# Replacements in a minibinder against a NifU N-terminal domain protein

The target is the NIF system FeS cluster assembly NifU N-terminal domain-containing protein from Bacillota.

Target sequence: MQDEGGYVFLRLAILVERDIISQCGFYTAPEIPGSIVDAMSVIAAAAEGKAIMAAALISGESIKSALSELNLSDSELKKSADIAALMLHECLRNYSMKYNQARQERLSKAKSGQ

Starting binder: PSPRRNELPKLDPADPPPDEILVRLPGIPASVLAPIEIRTIGDRGKVELVLERASPEAAREALRAA

Here is the predicted structure of the unmutated complex.
């Protein structure tokens, strides 16, 4: 299996300011199913303006009701919602890990520079 | 409304941004969505998650298999 990557098909980005997601945006490639595009749009709108801890509670189930107007099977709605929620949670996890790393570095530097 | 086109956030060039994180994943992870413990201390930062495959066909297959 030669899957070397290089074709970007989904993106999710958050900008965090003072523990608040001030912006959340996404990109989907043209061939992505509309249900996934709608799920990405719903989760980006739900996350924007939330504190990190509040955004962490957003789940695939919490956004399915916003997708209920789509004429799709329950399994397709669930898959689309779960993909969007997964992407958000990975963004939040990476933010938390990087922030804690940077904080520890600043604290170590401050003590050493005394 | 349905913003099929959306703008990815950018850092304000007038502010001193703390960090920008780019995470690249090869397609959709196999992991099940589960509660994630997130511990944060507020500051500024941008995190961007990027999913990619070798081709549009591979991307469609990854989404179909997920």
């Amino acid at each position: 299996m030669q899957d070397e990557g290089g074709y970007v098909f989904l993106r999710l980005a958050i900008l965090v300011e003072r523990d608040i997601i001030s912006q959340c945006g996404f990109y989907t490639a043209p061939e992505i199913p509309g249900s996934i595009v709608d799920a990405m749009s719903v989760i980006a709108a739900a996350a924007e303006g939330k504190a990190i801890m509040a955004a962490a509670l957003i789940s695939g189930e919490s956004i399915k009701s916003a997708l209920s107007e789509l004429n799709l099977s329950d399994s397709e709605l669930k898959k689309s919602a779960d993909i969007a929620a997964l992407m958000l949670h990975e963004c939040l996890r990476n933010y938390s890990m990087k922030y804690n790393q940077a904080r520890q570095e600043r604290l170590s530097k401050a003590k050493s520079g005394q | 409304p349905s913003p099929r086109r959306n703008e990815l956030p950018k850092l304000d060039p007038a502010d001193p941004p703390p960090d920008e994180i780019l995470v690249r994943l090869p397609g959709i992870p196999a992991s099940v969505l589960a509660p994630i413990e997130i511990r944060t201390i507020g500051d500024r930062g941008k995190v961007e998650l990027v999913l990619e495959r070798a081709s549009p066909e591979a991307a469609r297959e990854a989404l179909r298999a997920a």

All structures and outcomes here were computed by a structure prediction model, not measured.

## Arg4Phe, Ile28Met and Glu52Val

This mutant ranked far lower than the starting binder, the initial running best. Binder loop residues Arg4 and Ile28 had grazed target Phe26 and rested on target Phe9, respectively, while Glu52, in the third strand, lay against target Val8. The mutant could not be placed reliably, and no replacement could be singled out.

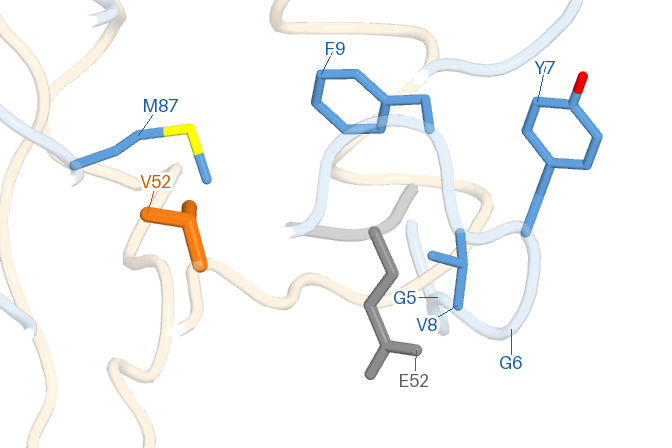
Glu52Val overlaid on the earlier pose near target Val8 and Phe9, with the old side chain gray, the new one orange and target residues blue. Here and below, any dashes link polar atoms that lie close in one sampled model; a bond that most other predictions lack is treated as absent in the text.

## Val47Pro

Val47Pro was predicted to destabilize the complex greatly. In the binder's third strand, Val47 had paired its backbone with target Ile14 and packed against Ile14, Cys91 and Tyr95. Proline lacks a backbone NH and can strain a strand, which may explain why no dependable pose emerged in this sequence.

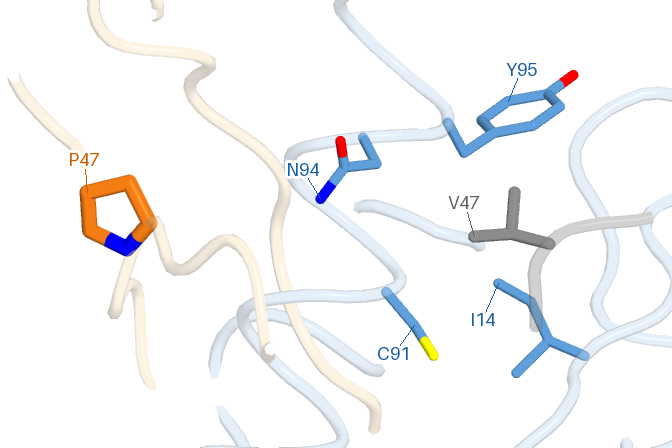
Val47Pro overlaid on the earlier pose, with target Ile14, Cys91 and Tyr95.

## Ile28Ala

The Ile28Ala mutant came out far behind in the prediction, with an uncertain binding mode. The binder's loop isoleucine had leaned on target Phe9, and alanine's methyl group was probably too small to preserve that hydrophobic contact.

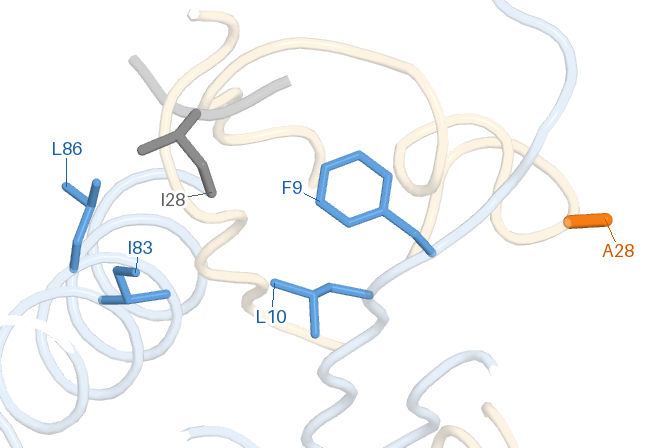
Ile28Ala overlaid on the earlier pose, near target Phe9 and Leu86.

## Glu48Ser

Glu48Ser ranked far lower and gave no trustworthy pose. Glu48, in the binder's third strand, had formed a salt bridge with target Arg11 and packed on Ala13. Short, neutral serine cannot make that ion pair, a likely reason for the drop.

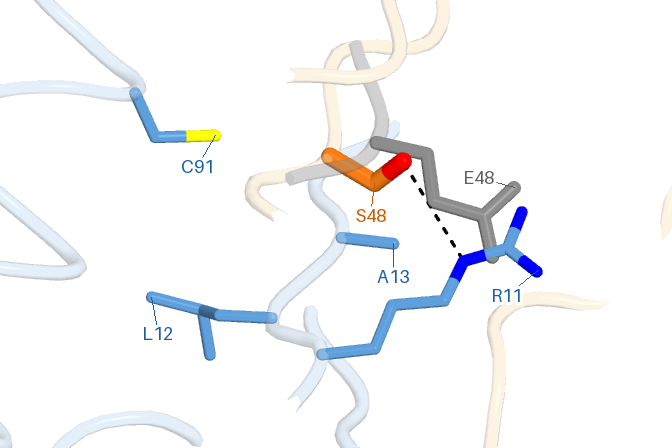
Glu48Ser beside target Arg11 and Ala13.

## Arg53Trp

Arg53Trp was predicted to destabilize the complex severely. Near the end of the binder's third strand, Arg53 had made a backbone hydrogen bond with target Tyr7 and touched Phe9. A rigid indole may not have fitted there, though the model offered no reliable arrangement to confirm this.

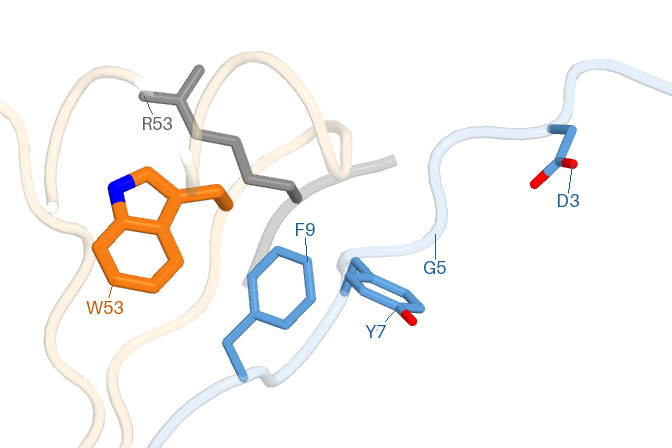
Arg53Trp near target Tyr7 and Phe9.

## Gly45Ile

Gly45Ile ranked higher and became the running best. This third-strand binder position kept its backbone bond with target Val16 and now also packed on target Tyr95. Isoleucine favors strands and supplies the hydrophobic surface glycine lacks, so both properties may have helped. Binder Ile28 also gained contact with target Leu86, while binder Thr40 lost Tyr95.

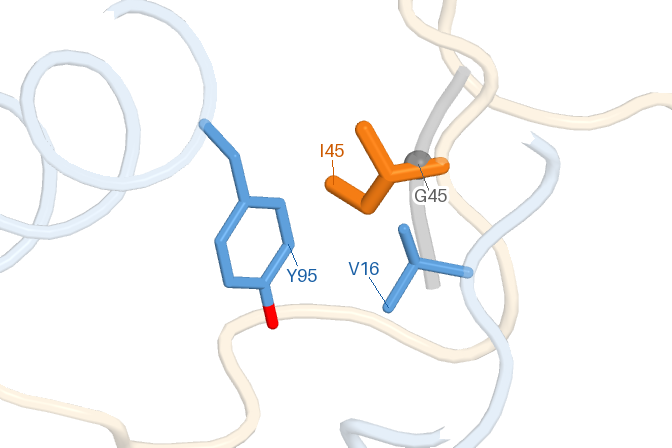
Gly45Ile with target Val16 and Tyr95.

## Arg4Gln, Lys10Arg and Leu51Gln

This mutant fell far behind the running best in the prediction. In the binder's opening loop, Gln4 traded Arg4's hydrogen bond to target Ser41 and salt bridge to target Glu48 for contacts with Cys24, Ala44 and Ala45. Arg10 kept the backbone bond to target Gln23. In the third strand, Gln51 retained leucine's contacts with target Phe9, Leu10 and Met87, but put a polar amide among greasy side chains. That mismatch or the lost salt bridge could have been responsible.

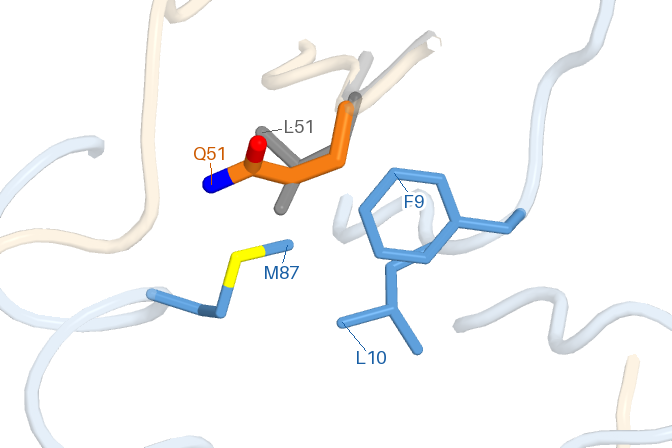
Leu51Gln against target Phe9, Leu10 and Met87.

## Ile38Val, Leu49Ile and Leu63Trp

Together these ranked lower. Val38, in the binder's second strand, kept target Ile52 but exchanged Asp19 and Met53 for Tyr95. Third-strand Ile49 added target Cys91 to its contacts. In the binder's helix, Trp63 left target Phe9 and reached Pro33 and Ile83. Staying hydrophobic was not enough, perhaps because shape mattered too.

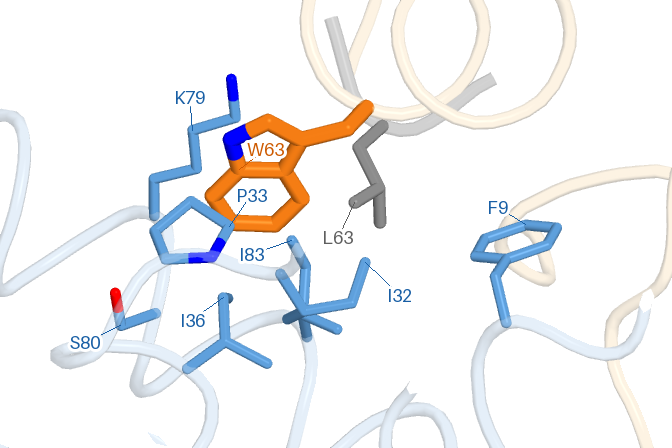
Leu63Trp among target Phe9, Pro33, Ile36 and Ile83.

## Arg39Phe

Arg39Phe ranked about level with the running best and was not kept. Arg39, in the binder's second strand, had packed on target Tyr99, whereas Phe39 bonded to it through the backbone. Neither side chain appeared to offer an advantage.

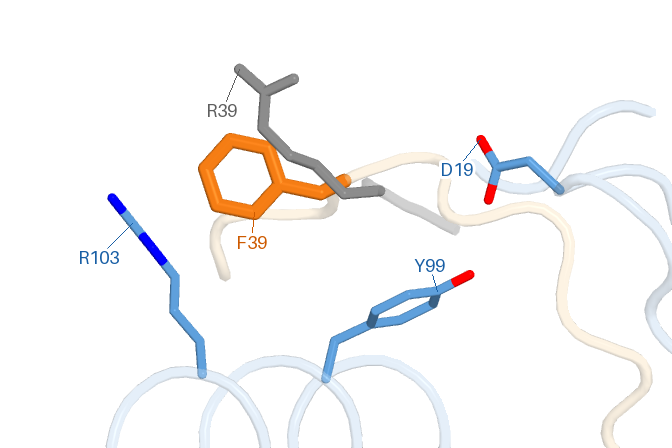
Arg39Phe near target Tyr99 and Arg103.

## Asp15Glu and Arg53Ala

The pair was predicted to stabilize the complex and was carried forward. Binder loop position 15 had no persistent target contact either way. Ala53 gave up arginine's salt bridge with target Asp3 but kept the Tyr7 backbone bond and Phe9 packing, suggesting that a long side chain was unnecessary. Elsewhere, binder Asp19 gained a salt bridge with target Lys98. Neither replacement could be credited separately.

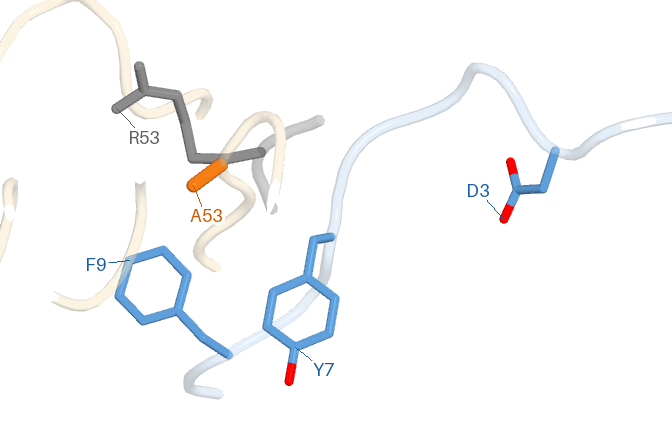
Arg53Ala with target Asp3, Tyr7 and Phe9.

## Arg5Thr and Asp43Glu

This mutant came out behind in the prediction. Binder loop residue Arg5 had packed on target Phe26 and hydrogen-bonded to Thr28, but the shorter threonine only brushed Phe26. In another binder loop, Glu43 lost aspartate's salt bridge to target Arg18 despite having the same charge. Either loss, or the vanished bridge from binder Asp19 to target Lys98, may have mattered.

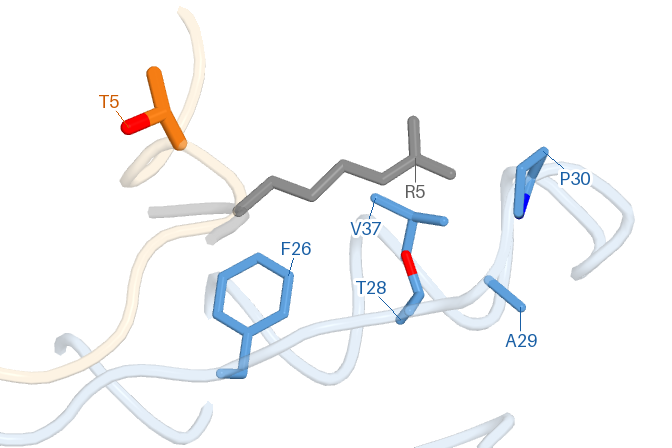
Arg5Thr near target Phe26 and Thr28.

## Val47Pro

On the updated running best, Val47Pro again ranked far lower. The binder's valine had still been contacting target Ile14, Cys91 and Tyr95, and proline left the pose unresolved, possibly by disturbing the strand pairing.

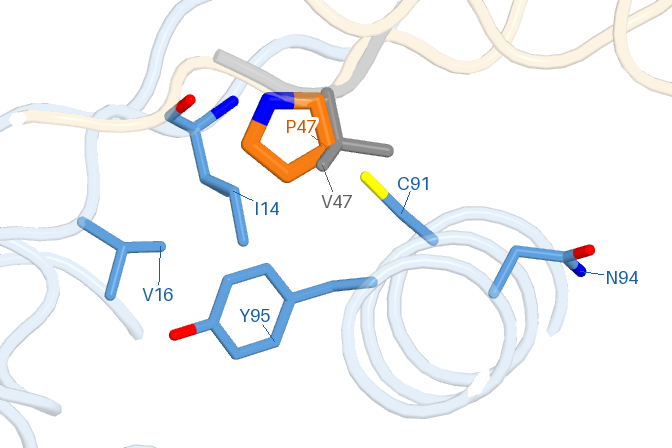
Val47Pro among target Ile14, Cys91 and Tyr95.

## Pro1Asn, Ile21Arg and Ile41Ala

These came out ahead in the prediction and entered the running best. In the binder's first strand, Ile21 had scarcely reached target Asn94, whereas the longer, polar arginine hydrogen-bonded to it. Binder positions 1 and 41 had no lasting target contact before or after. The new bond was a plausible contributor, but was not tested alone.

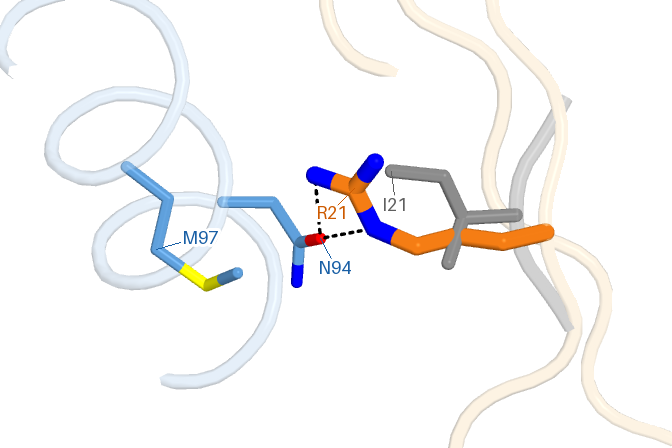
Ile21Arg beside target Asn94 and Met97.

## Pro3Arg, Glu37Tyr and Val47Pro

This mutant ranked higher and took over as the running best. Arg3, near the binder's N terminus, just grazed target Ser41, and second-strand position 37 still made no steady target contact. Pro47 retained valine's packing and a backbone bond to target Ile14, necessarily through its carbonyl. Binder Leu11 and Lys46 gained contact with target Leu15. The contacts did not explain why proline was now tolerated, but its effect evidently depended on the surrounding sequence.

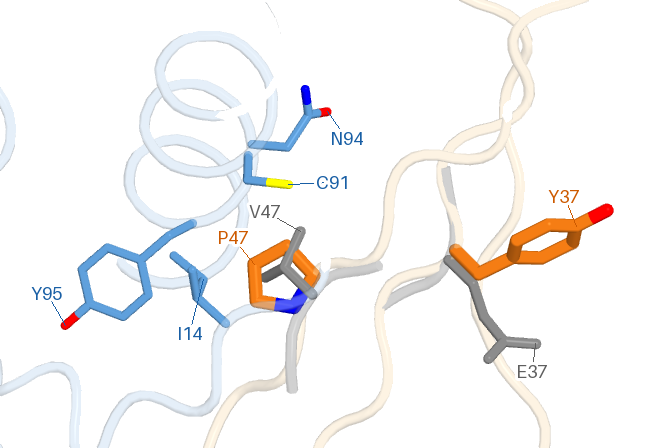
Val47Pro and Glu37Tyr, with target Ile14, Cys91, Asn94 and Tyr95.

## Ile45Val and Leu63Lys

The pair was predicted to destabilize the complex sharply, leaving no credible pose. Binder Ile45 had packed on target Tyr95, Lys98 and Tyr99, and binder Leu63 on target Phe9, Ile32 and Ile36. Valine may have underfilled the first patch, or lysine's charge may have been unwelcome in the second.

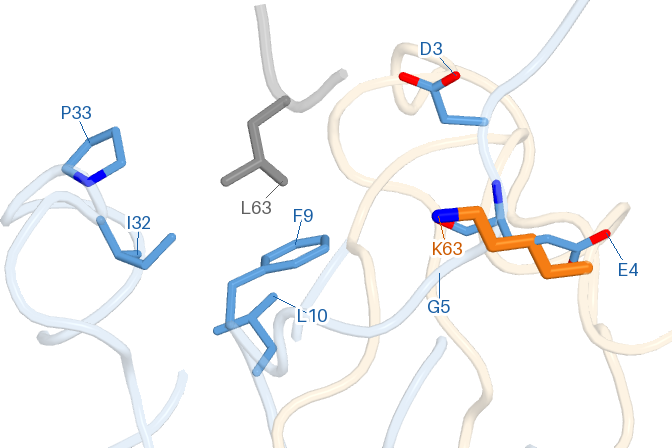
Leu63Lys overlaid on the earlier pose, near target Phe9 and Ile32.

## Ala54Thr

Ala54Thr ranked far lower and could not be positioned with confidence. Ala54, in the loop before the binder's helix, had only skimmed target Glu4, Gly5 and Tyr7. Such light contacts hardly explained the drop, although a branched side chain might have distorted the loop.

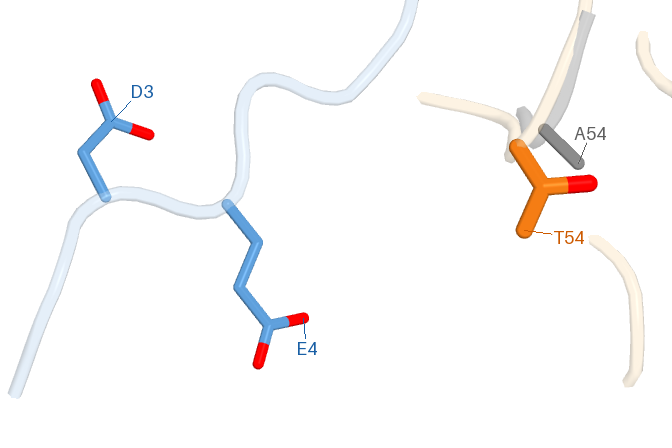
Ala54Thr near target Asp3 and Glu4.

## Ile28Pro and Arg44Gln

This mutant came out far behind in the prediction, without a reliable pose. Binder Ile28 had rested on target Leu86, and Arg44, in the third strand, on target Glu17. Proline could have reshaped the loop, while glutamine removed a positive charge beside an acidic residue.

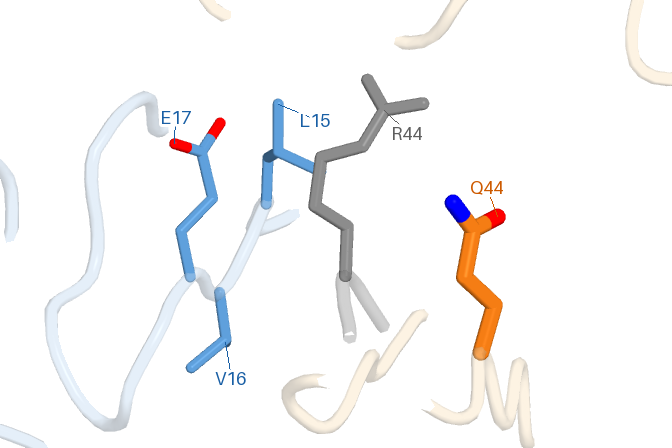
Arg44Gln overlaid on the earlier pose, near target Glu17.

## The overall best design

The best design carried Pro1Asn, Pro3Arg, Asp15Glu, Ile21Arg, Glu37Tyr, Ile41Ala, Gly45Ile, Val47Pro and Arg53Ala. It ranked far higher than the start, with a confidently predicted interface.

Final binder: NSRRRNELPKLDPAEPPPDERLVRLPGIPASVLAPIYIRTAGDRIKPELVLEAASPEAAREALRAA

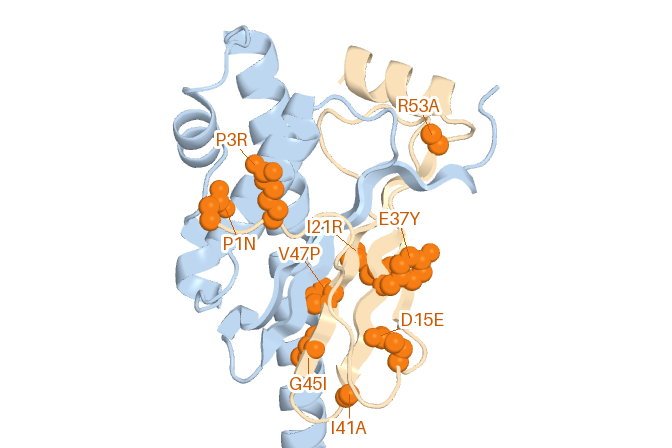
The final complex, with the target pale blue, the binder pale orange and side chains that differ from the start as orange spheres.

## What the predictions favor

The predictions favored a binder strand, residues 45 to 53, pairing its backbone with the target from Val16 back to Gly6. Its hydrophobic side chains met matching surfaces: Ile45 on target Tyr95, Leu49 on Met87, and Leu51 on Phe9 and Leu10. Binder Ile28 added packing on target Leu86, and Leu63 on Phe9, Ile32 and Ile36. Among the polar pairings, binder Glu48 with target Arg11 had the clearest support. Binder Arg21 with target Asn94 and binder Arg5 with target Thr28 were supported only by combined replacements.

The predictions argued against shrinking binder Ile28, trading Glu48 for a short neutral residue, or placing tryptophan at 53 or threonine at 54, both positions where alanine sufficed. Polar or charged residues at 51 and 63 also looked risky, though neither was tested alone. Proline at 47 fared well only in the final sequence and very poorly as a lone replacement, so valine looked the safer choice in other backgrounds.